Client: A tyrosine stands out in the helical site on my target, the CRISPR type III-B/RAMP module-associated protein Cmr5 from Anaerostipes.

The target sequence is: MENHFVDLNRRRALDSYHVINYLIEYIEESKDLGNPKVQGSIKSKREQLRTICRKLPVLMRDNGFIITFAFLKGKGTSSIEQKIFEQSMKWISFVFSIPKEADNAFTYIINEVSQKEYMMISREIIKYFVWLKRHAEMEISN

My starting minibinder is: DFKMKPFPITKSTTEEDVLRFLYKNMRELRKALRENGVSKETKKEYLSQAYEQSEKVFNEWVKLN

How do they meet?

Consultant: That tyrosine, target Tyr17, touches both binder helices. The first helix also lies against target Trp131, His135, Met138 and Glu139, and the second against target Leu14, His18 and Glu25. All structures and shifts in binding here are computed predictions, with no measurement to confirm them.

Client: What happens with the binder changes E16K, Y23F and Y51P together?

Consultant: Binder Glu16 rests on target Met138. Binder Tyr23 sits among target Tyr17, His135, Met138 and Glu139, hydrogen bonding to the histidine, while binder Tyr51 touches target His18 and Asn21 and hydrogen bonds to Glu25. Predicted binding is reduced, so the starting design stays. The variant has no reliable placement. Proline may disrupt the second helix, though its effect is not isolated.

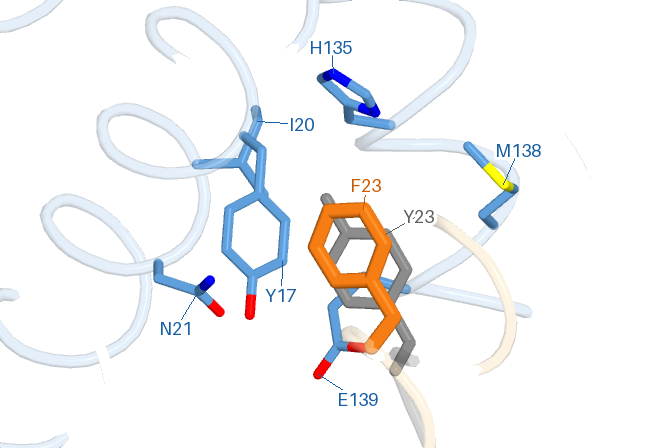
Y23F is shown with the old side chain gray, the new one orange, and target Tyr17, Ile20, Asn21, His135, Met138 and Glu139 blue. The close-ups each come from a single predicted structure, whose polar contacts are dashed; only those that persist from model to model count as bonds in the text.

Client: What about D17E?

Consultant: Binder Asp17, in the first helix, makes no lasting contact with the target. Predicted binding is essentially unchanged, and the change is not kept. Preserving a charge away from the interface plausibly matters little, although this variant's position on the target is uncertain.

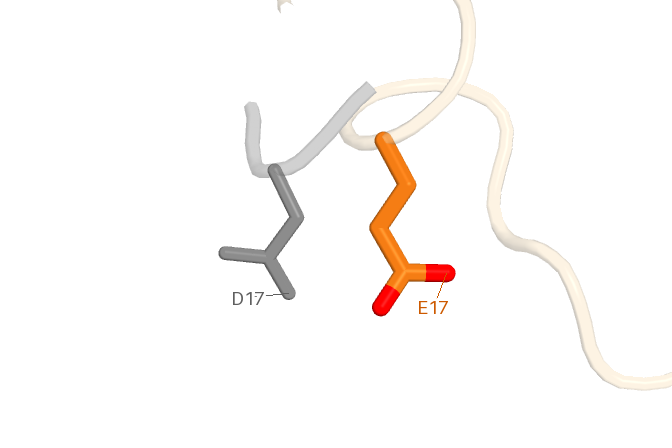
D17E is shown with no target residue near enough to draw.

Client: And Y23F alone?

Consultant: This removes the hydroxyl from binder Tyr23, the ring that lies by target Tyr17 and hydrogen bonds to His135. Predicted binding is improved, making this the best design so far. Phe23 loses that bond but keeps its neighbours and adds target Ile20 and Asn21. Hydrogen bonds also appear from the binder's Leu22 backbone to target Tyr17, and from binder Glu55 to target His18. The pocket seems to prefer a nonpolar ring, which suggests that the earlier setback comes from E16K, Y51P or both.

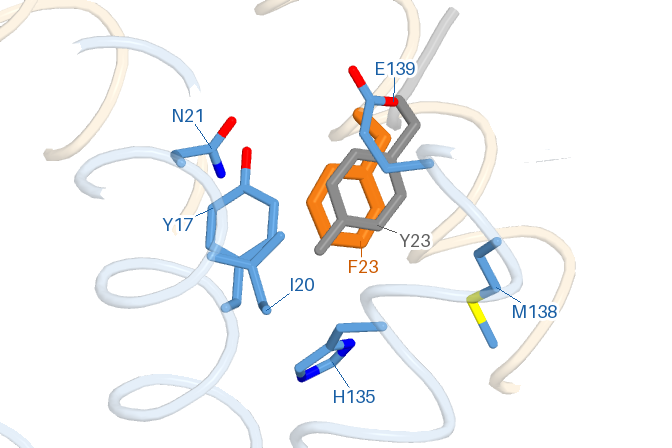
Y23F is shown among target Tyr17, Ile20, Asn21, His135, Met138 and Glu139.

Client: How do M26L and R27K fare on that design?

Consultant: In the first helix, binder Met26 leans on target Asn21, and binder Arg27 forms a salt bridge with target Glu139. The pair is predicted to be very damaging and is dropped. No dependable pose emerges. Branched leucine may fit poorly, or lysine may fail to reproduce arginine's reach and bonding geometry.

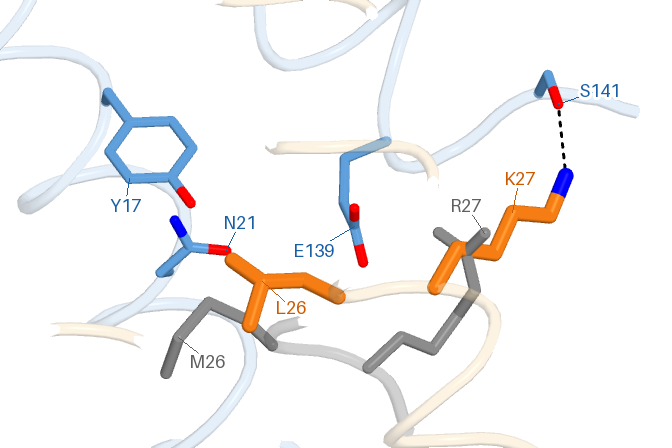
M26L and R27K are shown near target Tyr17, Asn21 and Glu139.

Client: What do E16K, L22M and M26Q do?

Consultant: Binder Glu16 and Met26 touch target Met138 and Asn21, respectively, while binder Leu22 lies against target Tyr17 and bonds to it through the backbone. Predicted binding is stronger, and all three carry forward. Met22 and Gln26 keep their predecessors' contacts, Lys16 only grazes target Met138, and binder Ser54 stops packing against target Tyr17. These contacts do not explain the gain. Flexible methionine may suit the ring, or glutamine the polar asparagine.

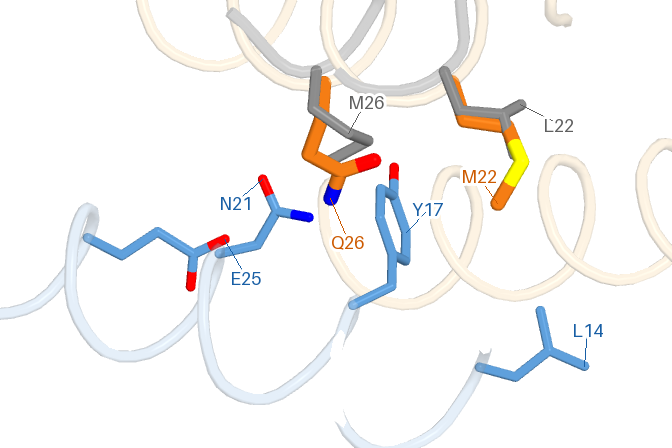
L22M and M26Q are shown with target Leu14, Tyr17, Asn21 and Glu25.

Client: What about R27H, R30L and F58R?

Consultant: Binder Arg27 pairs with target Glu139. Binder Arg30 bridges target Glu28 and Glu139, hydrogen bonds to Asn21 and touches Glu25. On the second helix, binder Phe58 covers target Arg10, Ala13 and Leu14. The set is predicted to impair binding severely and is discarded. There is no trustworthy pose, but removing arginines from an acidic patch and placing one beside target Arg10 could both be costly.

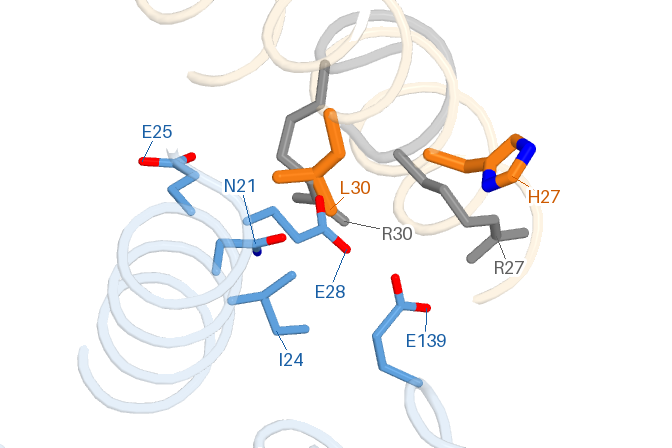
R30L and R27H are laid onto the earlier design's pose beside target Asn21, Glu25, Glu28 and Glu139.

Client: And L19F?

Consultant: Binder Leu19, in the first helix, nestles against target Trp131, His135 and Met138. The change is predicted to be advantageous and joins the best design so far. Phe19 keeps those partners and extends to target Ala13 and Tyr17, while binder Lys16 settles against target Met138. The larger ring probably fills space that leucine leaves open between the target's helices.

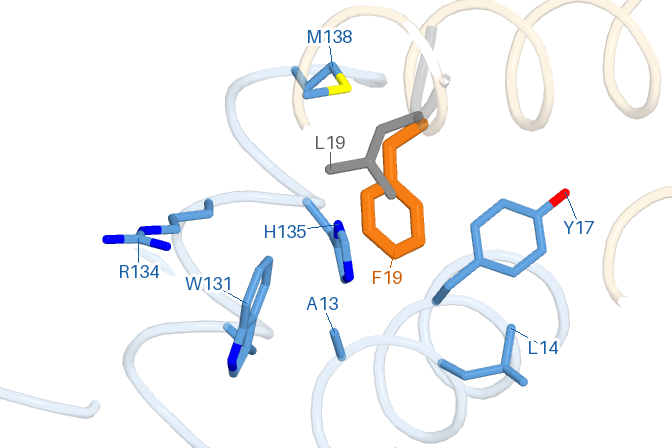
L19F is shown among target Ala13, Tyr17, Trp131, His135 and Met138.

Client: How does a variant with F23Y, K43R and E55D compare?

Consultant: Binder Phe23 occupies the pocket that includes target Ile20 and Asn21. In the second helix, binder Lys43 has no regular partner, and binder Glu55 touches target Leu14. Predicted binding is much weaker, so none is retained. Tyr23 regains its bond to target His135 but loses Ile20 and Asn21, and binder Lys16 leaves target Met138. Arg43 stays free, while Asp55 keeps target Leu14 and bonds to His18. The restored hydroxyl is a likely contributor, given the result for Y23F alone.

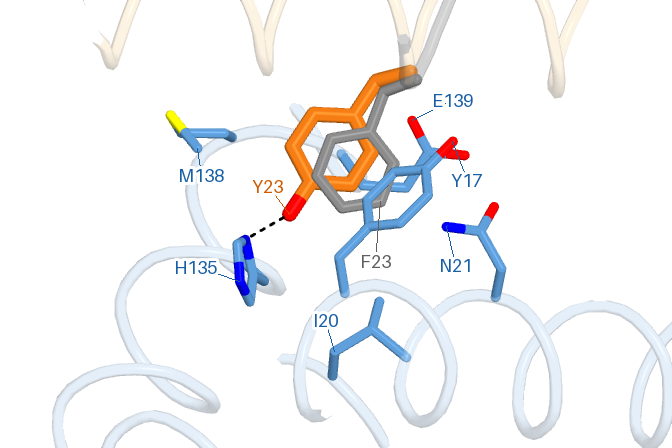
F23Y is shown with target Tyr17, Ile20, Asn21 and His135.

Client: What if F23Y comes with M22L and F58Y?

Consultant: Besides altering that same pocket, this replaces binder Met22, on target Tyr17, and binder Phe58, on target Arg10 and Leu14. The combination is predicted to be harmful and is set aside. Leu22 and Tyr58 preserve those contacts. Tyr23 bonds to target His135 and loses Asn21, and binder Tyr51 loses a contact with target Tyr17. Again the hydrogen bond may not repay the cost of burying a hydroxyl, though the other changes could contribute.

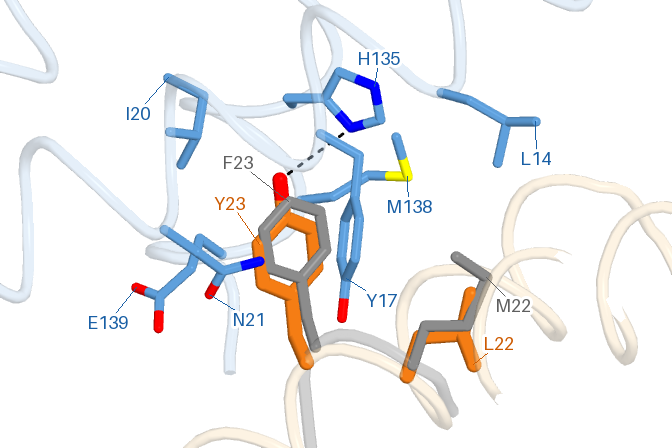
F23Y and M22L are shown near target Leu14, Tyr17, Ile20, Asn21 and His135.

Client: What comes of D1S, F2Y and Y51K?

Consultant: Binder Asp1 and Phe2 lie in a loop without steady target contacts, while binder Tyr51 rests on target Tyr17 and His18. Together the changes are predicted to improve binding, and all are adopted. The loop stays uninvolved, and Lys51 touches only target His18. Binder Glu55 now packs against and hydrogen bonds to that histidine, while binder Lys16 loses target Met138. A slimmer residue at 51 may let the second helix settle differently, but no change can be credited alone.

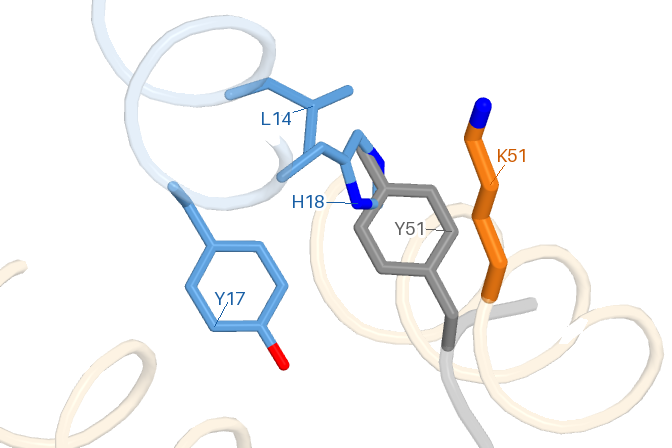
Y51K is shown beside target Leu14, Tyr17 and His18.

Client: And R27L by itself?

Consultant: Binder Arg27 lies against target Glu139 and forms a salt bridge with it. Predicted binding is reduced, so arginine stays. Leu27 touches target Asn142 instead, which apparently cannot make up for the lost charge pairing.

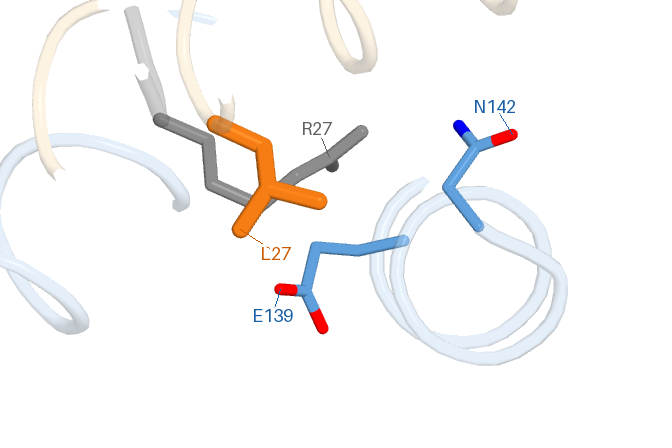
R27L is shown with target Glu139 and Asn142.

Client: What does N25A do?

Consultant: Binder Asn25 is in the first helix but has no consistent target partner. The change is predicted to be harmless, with no clear gain, and is not carried forward. Ala25 also stays off the target, which probably explains the result, although binder Ser54 picks up packing and a hydrogen bond with target Tyr17.

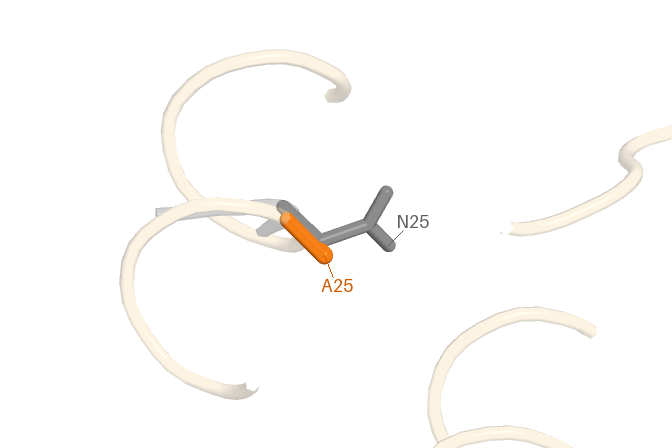
N25A is shown without target residues, as none lies close enough.

Client: How about M22I?

Consultant: Binder Met22 presses on target Tyr17, with a backbone hydrogen bond to it as well. Predicted binding is far weaker, and methionine remains. The variant cannot be placed with confidence. Isoleucine branches right beside the backbone, unlike methionine or leucine, so it may crowd the tyrosine or strain the helix.

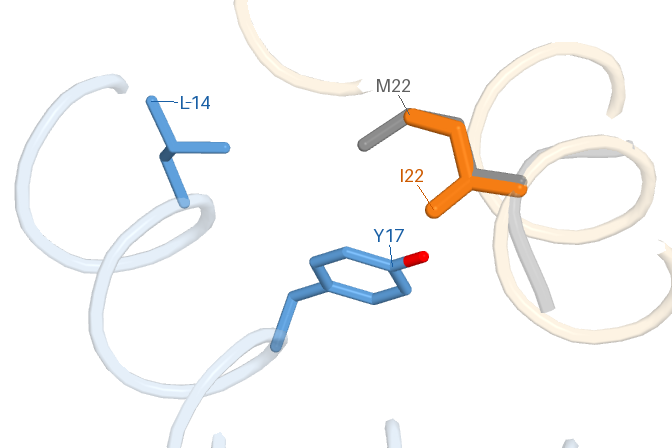
M22I is laid onto the earlier design's pose next to target Leu14 and Tyr17.

Client: What happens with M22V, E55L and V62D?

Consultant: Binder Met22 meets target Tyr17, binder Glu55 touches target Leu14 and bonds to His18, and binder Val62, late in the second helix, touches target Arg10. This variant is predicted to be highly damaging and is rejected. The binder shifts: Val22 merely brushes target Leu14, Leu55 meets target Arg11 and Leu14, and binder Asp62 and Glu15 form salt bridges with target Arg10. Binder Phe19 loses target Tyr17 and His135, and binder Glu15 leaves target Trp131. Valine branches like isoleucine, making it a suspect, and the new salt bridges seem a poor trade for the central packing.

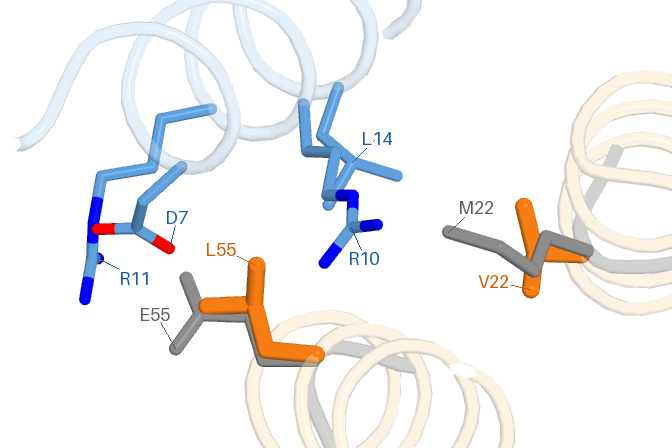
E55L and M22V are shown with the old binder laid onto the new pose, near target Asp7, Arg10, Arg11 and Leu14.

Client: And F19R?

Consultant: Binder Phe19 is surrounded here by target Ala13, Leu14, Tyr17, His135 and Met138. Predicted binding is sharply reduced, so phenylalanine is kept. No reliable arrangement is available for Arg19, but burying a charge in this largely nonpolar hollow is the likely problem.

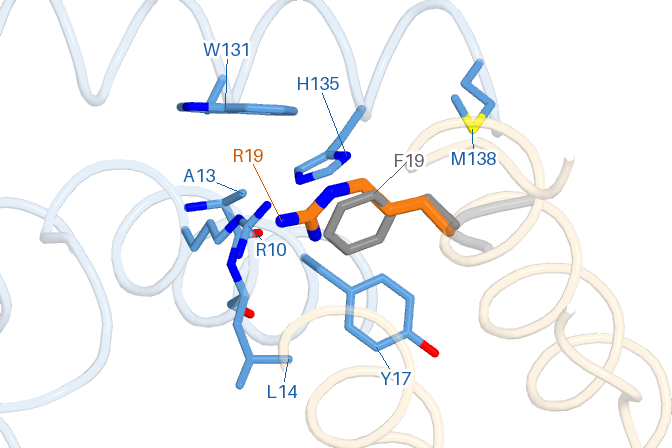
F19R is laid onto the earlier design's pose among target Ala13, Leu14, Tyr17, Trp131, His135 and Met138.

Client: What about N36K with E55T?

Consultant: Binder Asn36, in the first helix, has no stable target contact. Binder Glu55 lies against target Leu14 and His18, hydrogen bonding to the latter. The pair is predicted to be helpful, and both are kept. Lys36 remains off the interface, while Thr55 retains the Leu14 contact and the His18 bond. Threonine's methyl and hydroxyl may suit that mixed surface, though its effect is not separated from the lysine's.

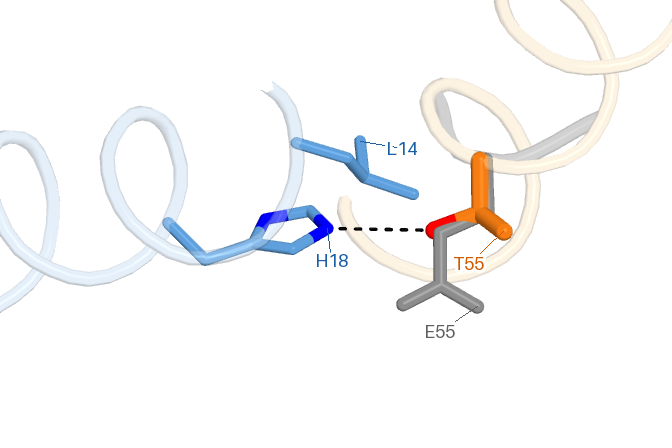
E55T is shown beside target Leu14 and His18.

Client: Which design is best overall?

Consultant: That variant, which carries D1S, F2Y, E16K, L19F, L22M, Y23F, M26Q, N36K, Y51K and E55T. Its predicted binding is far stronger than the starting design's, and its interface is modelled with confidence.

Its sequence is: SYKMKPFPITKSTTEKDVFRFMFKNQRELRKALREKGVSKETKKEYLSQAKEQSTKVFNEWVKLN

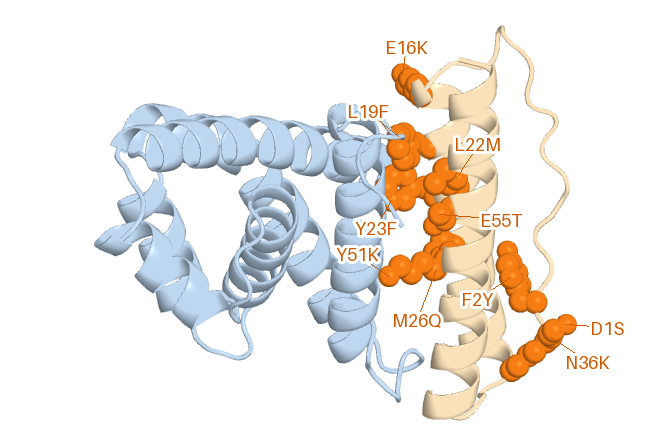
The whole final complex is shown with the target pale blue, the binder pale orange, and side chains that differ from the start as orange spheres.

Client: So what does this target want from a binder?

Consultant: The predictions favor a nonpolar core around target Tyr17, His135 and Met138. Phenylalanines at binder positions 19 and 23 have the clearest support, each from a change made alone, and methionine at 22 sits beside them on the tyrosine.

Next to that core, they favor binder Arg27 facing target Glu139. Binder Arg30, Arg34 and Lys40 extend the charge pairing to target Glu28 and Glu29, although none is varied alone. The best design also sets Gln26 on target Asn21, Lys51 and Thr55 by target His18, and Phe58 over target Arg10 and Leu14, choices supported only by grouped changes.

They disfavor arginine at 19, a hydroxyl on the ring at 23, branching next to the backbone at 22, loss of the positive charge at 27 and, probably, proline in the second helix. Above all, the predictions favor preserving the core's packing over adding a hydrogen bond or salt bridge at its expense.